The starting nanobody rests its three binding loops (CDR1 to CDR3) and part of its framework against a helical stretch of the target, a DUF190 domain-containing protein from the Bacteroidota/Chlorobiota group.

Target: MVKKLKHRSLGKLEIYIAPAHKVQHGRRSLFRKLFPKSTYIHLIEEAKKDGIINAAAHSTHTSFTTDGKIIAFSAEGDNAKLAMCVELVDKREKLEIFFLKHQELLREKVVIYKEVEFWDAE

Starting design: QVQLVESGGGLVQAGGSLRLSCAASGFIDDNSIMAWFRRAPGKEREFVAAIYLDSGSTFYTDSVKGRFTISRDHAKNTVSLQMNSLRPEDTAVYYCATLHRSSRKIYWGQGTRVTVSA

Structure prediction before any mutation:
């Protein structure tokens, strides 16, 4: 007997960035020059505005990025360069449009697309 | 190398129509997405519409659904945006963009200005 699972075919976009990376504001208000927004927070807020089903950020414990240096978590040290992963879940097309929309922030970052099954509990 | 050139912008009264065109000067295969973005004065560039060249699937931002239609012209390197029932808030510089999905390269046009008067 073949069992059927109820699920949807969706995508996951994984974006690796450093938590110290900030959104550049150009000639923005003095407030933003003093209190620049972290890139991972900005990406999550933009995903919410775009109606993305799910967005989350999580830290790595040991990583290297495009600069090639291995950086590990340190309870006594500065973890500002440890990579964060921002994950977005939605249809492939919405994630591709998100990537296009935010291309300047995502340039030269590690960006991974995965196909996933989204399992419905009901 | 791809170069995109937009055309068809201009001044139009509210309720009117314009048709924008985007011509590519290089090779764009069917594994590409072509899209329109716009930037209103003092605002960030925002997504308007996209078409997948392999499937013909289209996507629109909510504020333009039912008024704007993106289509691929019979010329393989041309995409159009038919804009009907224009509103003053549609006033912006409109940019064509393409994403080649396998190389992840993105190309941007220079933009064409659309002004919608009340």
């Amino acid at each position: 007997m073949v069992k059927k699972l109820k699920h949807r075919s969706l995508g996951k976009l994984e974006i690796y960035i450093a938590p110290a990376h900030k959104v550049q504001h150009g000639r923005r208000s003095l407030f933003r020059k003093l209190f620049p927004k972290s890139t991972y927070i900005h990406l999550i807020e933009e995903a919410k505005k775009d109606g993305i089903i799910n967005a989350a950020a999580h830290s790595t414990h040991t990583s290297f990025t495009t600069d090639g240096k291995i950086i590990a978590f340190s309870a006594e040290g500065d973890n500002a360069k440890l990579a964060m992963c921002v994950e977005l879940v939605d249809k492939r097309e919405k994630l591709e449009i998100f990537f296009l929309k935010h291309q300047e922030l995502l340039r030269e970052k590690v960006v991974i697309y995965k196909e996933v099954e989204f399992w419905d509990a009901e | 190398q791809v170069q995109l050139v937009e055309s068809g912008g201009g001044l139009v009264q509210a309720g009117g129509s314009l048709r924008l065109s985007c011509a590519a000067s290089g090779f764009i295969d069917d594994n590409s997405i072509m899209a329109w973005f716009r930037r209103a004065p003092g605002k960030e560039r925002e997504f308007v519409a996209a078409i997948y060249l392999d499937s013909g699937s289209t996507f629109y931002t909510d504020s333009v659904k039912g008024r704007f239609t993106i289509s691929r012209d019979h010329a393989k390197n041309t995409v159009s945006l038919q804009m009907n029932s224009l509103r003053p808030e549609d006033t912006a510089v409109y940019y064509c963009a393409t994403l080649h999905r396998s190389s992840r390269k993105i190309y941007w046009g220079q933009g064409t200005r659309v002004t919608v008067s009340a």

Numbering is sequential along each chain, with no antibody scheme. Binder Ile33, Tyr52, Phe59 and Arg101 gather around the target's acidic Glu93 and Glu96. Binder Phe37, Phe47, Leu99 and Ile106 cover the target's hydrophobic Ile97, Phe99 and Leu100 and reach its Lys101 and Gln103.

The structures are computed rather than measured, so read every effect on binding as a prediction. Each round makes swaps in the template, the best design so far.

## Round 1

Does swapping leucine 99 to phenylalanine improve recognition of the target?

Prediction: Yes, recognition improves, and this variant becomes the template. Both CDR3 side chains touch target Phe99 and Leu100, but the larger ring may fit this hydrophobic patch better. The gain comes despite binder Phe37 losing contact with target Lys101.

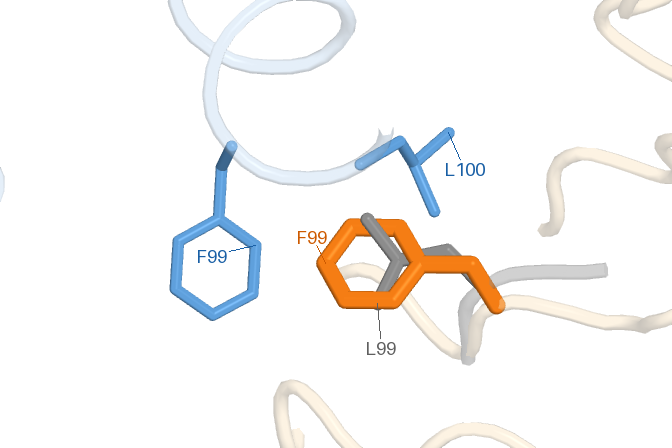
Leucine 99 (gray) to phenylalanine (orange), with target Phe99 and Leu100 (blue). The close-ups each come from a single predicted structure, whose polar contacts are dashed; only those that persist from model to model count as bonds in the text.

## Round 2

Does binding rise after swapping tyrosine 52 to valine and arginine 104 to tyrosine?

Prediction: No, it stays flat, and the template stands. In CDR2, valine touches target Glu93 but lacks tyrosine's hydrogen bonds to that residue's backbone and to target Glu96. In CDR3, Tyr104 loses arginine's hydrogen bond to the target's Val111 backbone and only grazes its Arg92. A new hydrogen bond from binder Ser55 to target Glu93 may partly compensate.

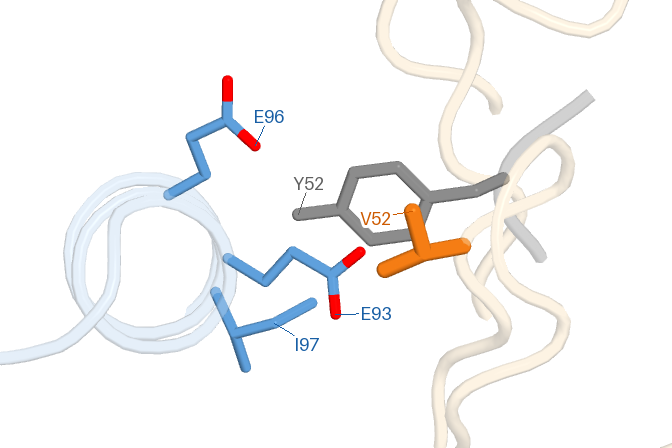
Tyrosine 52 to valine, with target Glu93, Glu96 and Ile97.

## Round 3

With serine 103 to threonine and arginine 104 to leucine, is the variant a poorer binder than the template?

Prediction: No, it is a better binder, and both swaps carry forward. Neither new CDR3 residue makes lasting contact with the target, and arginine's hydrogen bond to the target's Val111 backbone disappears. The contacts do not explain the gain.

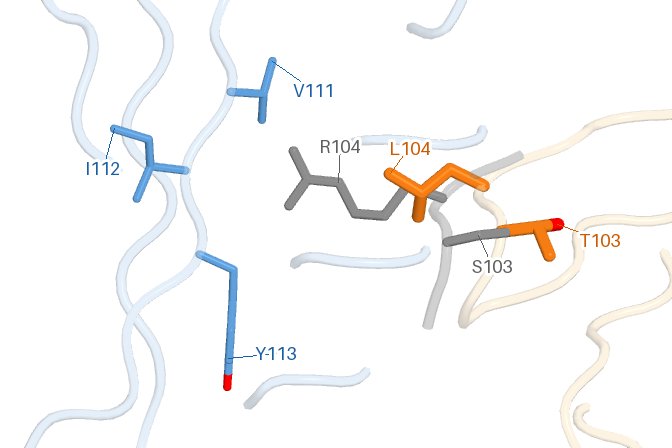
Serine 103 to threonine and arginine 104 to leucine, with target Val111, Ile112 and Tyr113.

## Round 4

Will the target be bound less tightly after swapping leucine 104 to glycine and isoleucine 106 to leucine?

Prediction: No, more tightly, and this becomes the template. Binder position 104 still has no stable contact, while Leu106, also in CDR3, keeps target Gln103 but releases Leu100. Binder Ile33 picks up target Glu96 and Leu100, binder Phe37 reaches target Gln103, and binder Phe47 leaves target Ile97. This repacking may account for the gain, though neither swap can be credited alone.

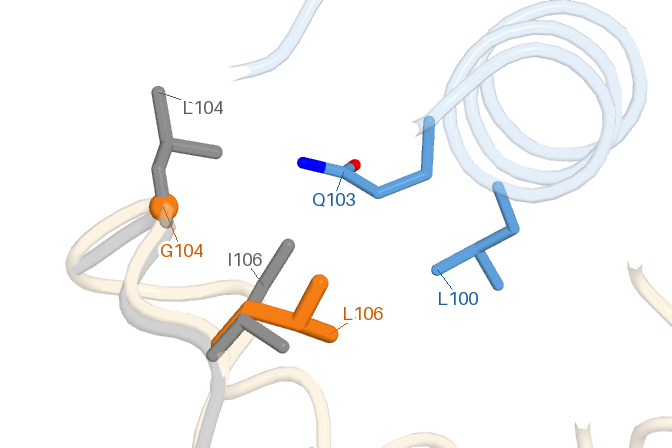
Leucine 104 to glycine and isoleucine 106 to leucine, with target Leu100 and Gln103, the old binder overlaid on the new pose.

## Round 5

Does arginine 101 to tyrosine confer improved recognition?

Prediction: No, recognition worsens greatly, so the template is kept. Arg101, in CDR3, forms salt bridges with target Glu93 and Glu96 and a backbone hydrogen bond to target Arg92. The tyrosine variant cannot be placed reliably on the target, plausibly because a neutral ring cannot replace that charge pairing.

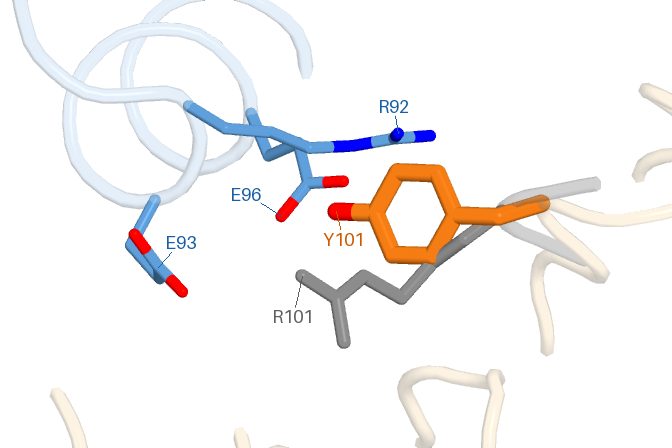
Arginine 101 to tyrosine, overlaid on the template's pose, with target Arg92, Glu93 and Glu96.

## Round 6

Does binding rise after swapping arginine 101 to asparagine?

Prediction: No, it falls steeply, and the swap is dropped. No dependable bound arrangement emerges. Asparagine can hydrogen bond but is short and uncharged, which suggests that polarity alone does not satisfy the two target glutamates that arginine bridges.

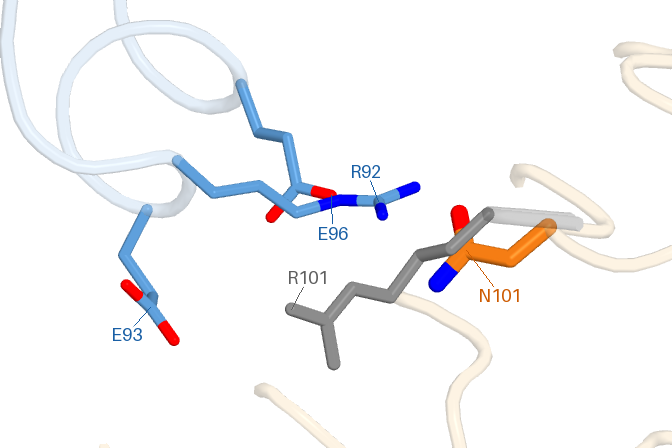
Arginine 101 to asparagine, overlaid on the template's pose, with target Arg92, Glu93 and Glu96.

## Round 7

Do aspartate 29 to serine and phenylalanine 99 to leucine make a poorer binder than the template?

Prediction: No, an equivalent binder, and the template stays. Position 29, in CDR1, holds no target contact either way. Binder Leu99 touches target Phe99 and Leu100, where the template's ring touches only the former. The ring's advantage in round 1 may therefore depend on its surroundings.

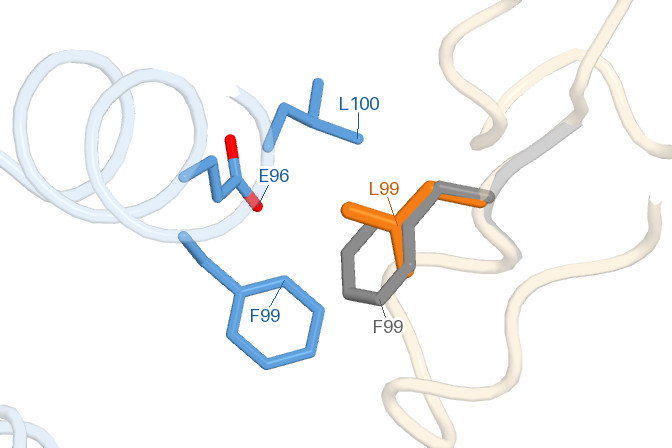
Phenylalanine 99 to leucine, with target Glu96, Phe99 and Leu100.

## Round 8

Will the target be bound less tightly after swapping phenylalanine 59 to tyrosine and phenylalanine 99 to tyrosine?

Prediction: Yes, less tightly, so neither swap is kept. Tyr59, in CDR2, retains target Ile97 and adds a hydrogen bond to target Glu93. Binder Tyr99 retains target Phe99 and adds Leu100. However, binder Ile33, Phe37 and Arg45 lose their packing against target Glu96, Gln103 and Glu104, respectively. Accommodating the hydroxyls may cost more than it returns.

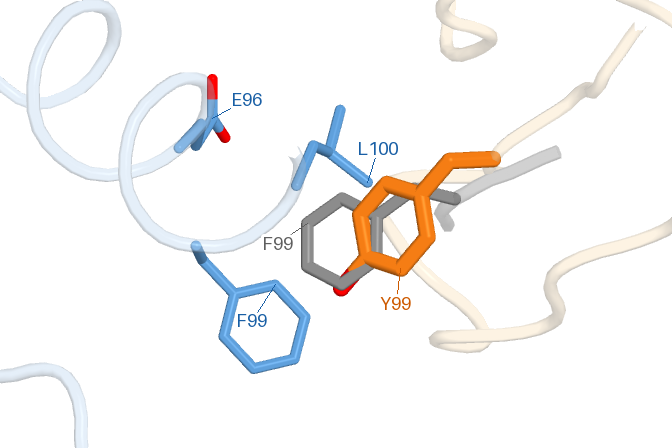
Phenylalanine 99 to tyrosine, with target Glu96, Phe99 and Leu100.

## Round 9

Do tyrosine 52 to lysine and phenylalanine 99 to leucine improve recognition?

Prediction: No, recognition is far worse, and the template stands. The variant finds no convincing position on the target. Since binder Leu99 is tolerated in round 7, lysine is the likelier cause. Its charge complements the target's glutamates, but its flexible chain may not replace a ring lying against target Glu93 and Ile97.

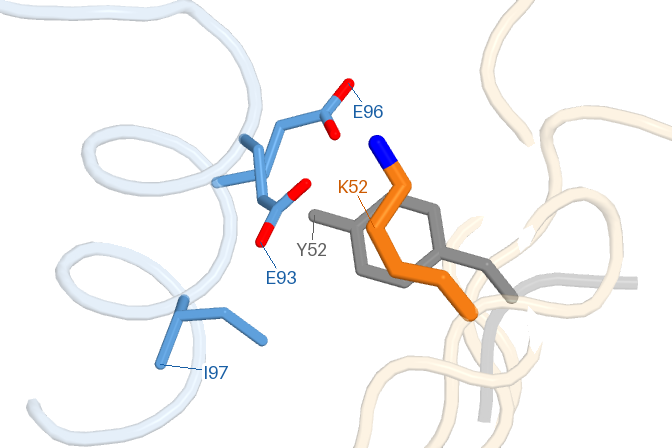
Tyrosine 52 to lysine, with target Glu93, Glu96 and Ile97.

## Round 10

Does binding rise after swapping isoleucine 33 to arginine and phenylalanine 59 to valine?

Prediction: No, it falls sharply, and both swaps are discarded. In the template, CDR1's Ile33 lies against target Glu96 and Leu100, and binder Phe59 against target Ile97. The variant has no trustworthy placement. A long, charged arginine may crowd its site, though the two effects cannot be separated.

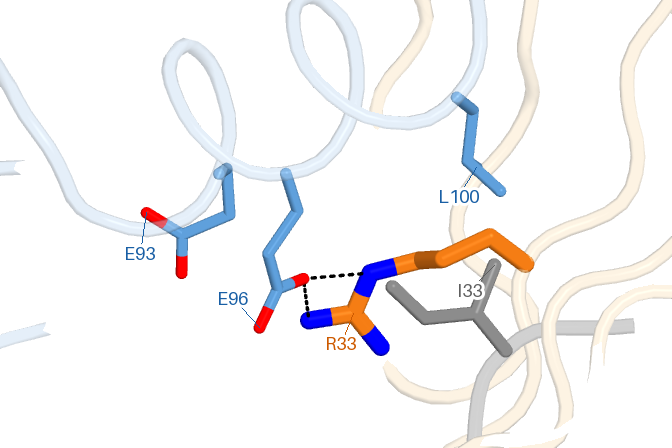
Isoleucine 33 to arginine, with target Glu93, Glu96 and Leu100.

## Round 11

With arginine 101 to histidine and leucine 106 to threonine, is the variant a poorer binder?

Prediction: Yes, a far poorer binder, and the template remains. Its position on the target is uncertain. Histidine, shorter and mostly neutral, probably cannot sustain arginine's salt bridges, while threonine offers less surface than leucine to target Gln103.

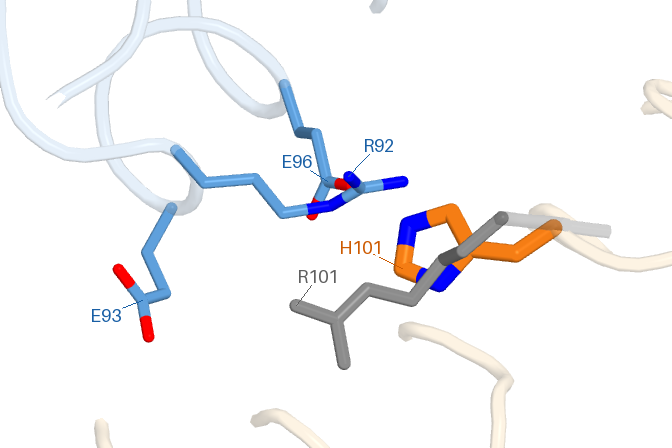
Arginine 101 to histidine, with target Arg92, Glu93 and Glu96.

## Round 12

Will the target be held less tightly after swapping phenylalanine 99 to leucine and arginine 101 to aspartate?

Prediction: Yes, much less tightly, and neither swap carries forward. No reliable complex emerges. Aspartate puts a negative charge where arginine pairs with target Glu93 and Glu96, so repulsion is a likelier cause than the leucine.

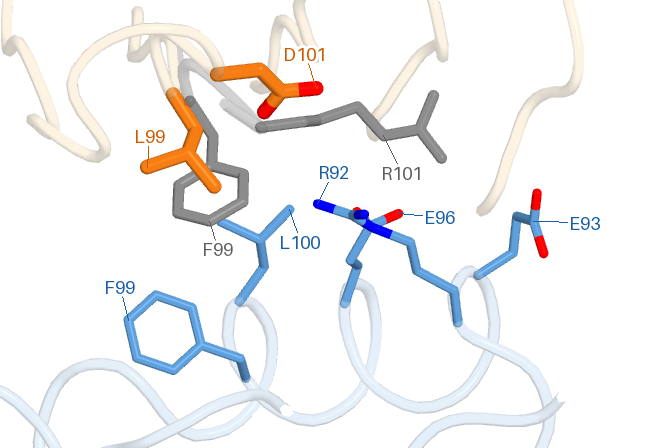
Phenylalanine 99 to leucine and arginine 101 to aspartate, overlaid on the template's pose, with target Arg92, Glu93, Glu96, Phe99 and Leu100.

## Round 13

Do serine 32 to tyrosine and phenylalanine 99 to leucine confer improved recognition?

Prediction: No, recognition is essentially unaffected, and the template stays. Neither side chain at CDR1 position 32 engages the target consistently. Binder Leu99 again keeps target Phe99 and adds Leu100, apparently an adequate substitute for the ring.

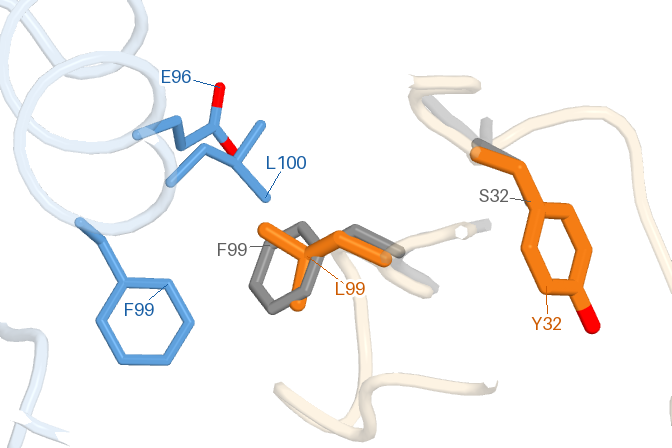
Serine 32 to tyrosine and phenylalanine 99 to leucine, with target Glu96, Phe99 and Leu100.

## Round 14

Does binding rise after swapping tyrosine 52 to phenylalanine and phenylalanine 99 to leucine?

Prediction: No, it falls, and the template is kept. Binder Leu99 packs as in round 13. Binder Phe52 touches target Glu93, Glu96 and Ile97 but lacks tyrosine's hydrogen bonds, and binder Ile33 and Phe37 lose packing. The missing hydroxyl may matter, yet round 2 loses the same bonds at no net cost, so they are not the whole explanation.

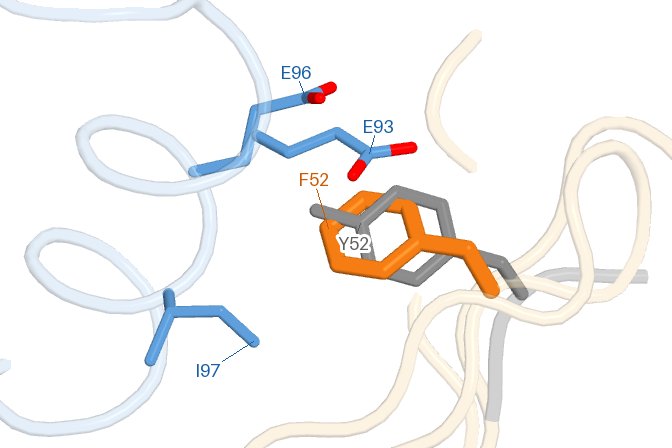
Tyrosine 52 to phenylalanine, with target Glu93, Glu96 and Ile97.

## Round 15

Is the leucine 106 to asparagine variant a poorer binder than the template?

Prediction: Yes, a poorer binder, and it is set aside. The nanobody shifts, and its Asn106 meets target Leu100 instead of Gln103. Despite some new contacts, binder Ile33, Phe37 and Arg45 lose packing, and binder Glu44 nears the like-charged target Glu46. Nonpolar leucine probably helps seat this edge of the interface.

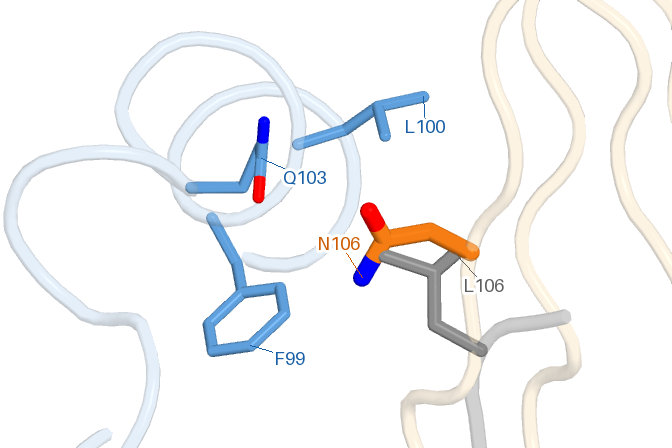
Leucine 106 to asparagine, with target Phe99, Leu100 and Gln103.

## Round 16

Will the target be bound less tightly after swapping phenylalanine 59 to threonine?

Prediction: No, about equally tightly, so the template stands. Threonine touches target Ile97 as phenylalanine does, suggesting that this contact needs no aromatic ring.

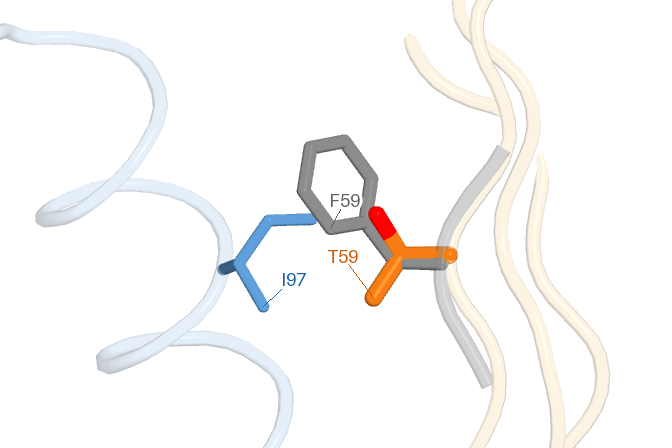
Phenylalanine 59 to threonine, with target Ile97.

## Round 17

Do tyrosine 52 to phenylalanine and arginine 101 to serine improve recognition?

Prediction: No, recognition worsens greatly, and the template is retained. The nanobody shifts, its Phe52 packs without tyrosine's hydrogen bonds, and its Ser101 makes no lasting contact where arginine forms salt bridges. The drop exceeds that of round 14, pointing to the lost arginine as the larger cost.

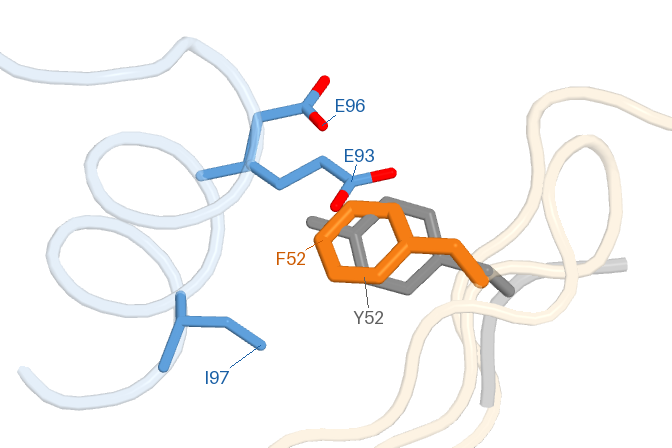
Tyrosine 52 to phenylalanine, with target Glu93, Glu96 and Ile97.

## What the predictions favor

The best design is the template from round 4, carrying Phe99, Thr103, Gly104 and Leu106. It ranks far above the start, and its interface is predicted with moderate confidence.

Final design: QVQLVESGGGLVQAGGSLRLSCAASGFIDDNSIMAWFRRAPGKEREFVAAIYLDSGSTFYTDSVKGRFTISRDHAKNTVSLQMNSLRPEDTAVYYCATFHRSTGKLYWGQGTRVTVSA

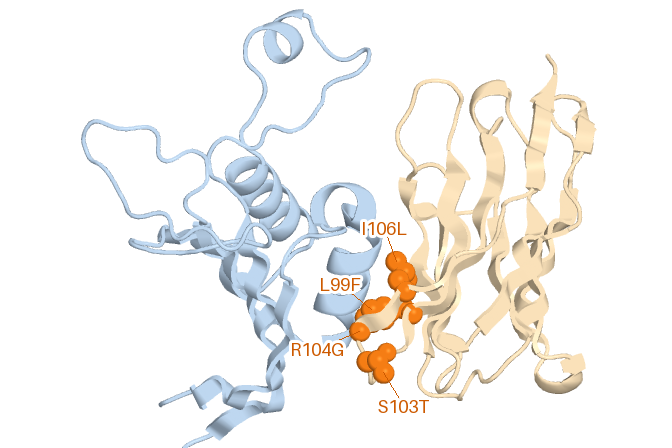
The final complex, with the target pale blue, the binder pale orange and side chains that differ from the start as orange spheres.

Above all, the predictions favor arginine at binder position 101, long and positive, against target Glu93 and Glu96. Every variant lacking it fares far worse. They also favor binder Tyr52, which packs and hydrogen bonds at the same acidic patch, although valine is tolerated in one pairing.

Along target Ile97, Phe99, Leu100 and Gln103, they favor nonpolar packing from binder Ile33, Leu106 and either phenylalanine or leucine at 99. Framework Phe37, Phe47 and Trp108 extend that surface, and binder Arg45 forms a salt bridge with target Glu104, though none of these four is varied. Binder position 59 accepts threonine, and 29 and 32 appear permissive. Binder Thr103 and Gly104 accompany gains without stable contacts of their own.

The swaps to avoid in the binder are any of those tried at 101 and asparagine at 106. On evidence from paired swaps only, the predictions also disfavor lysine or phenylalanine at 52, arginine at 33 with valine at 59, and tyrosines at both 59 and 99.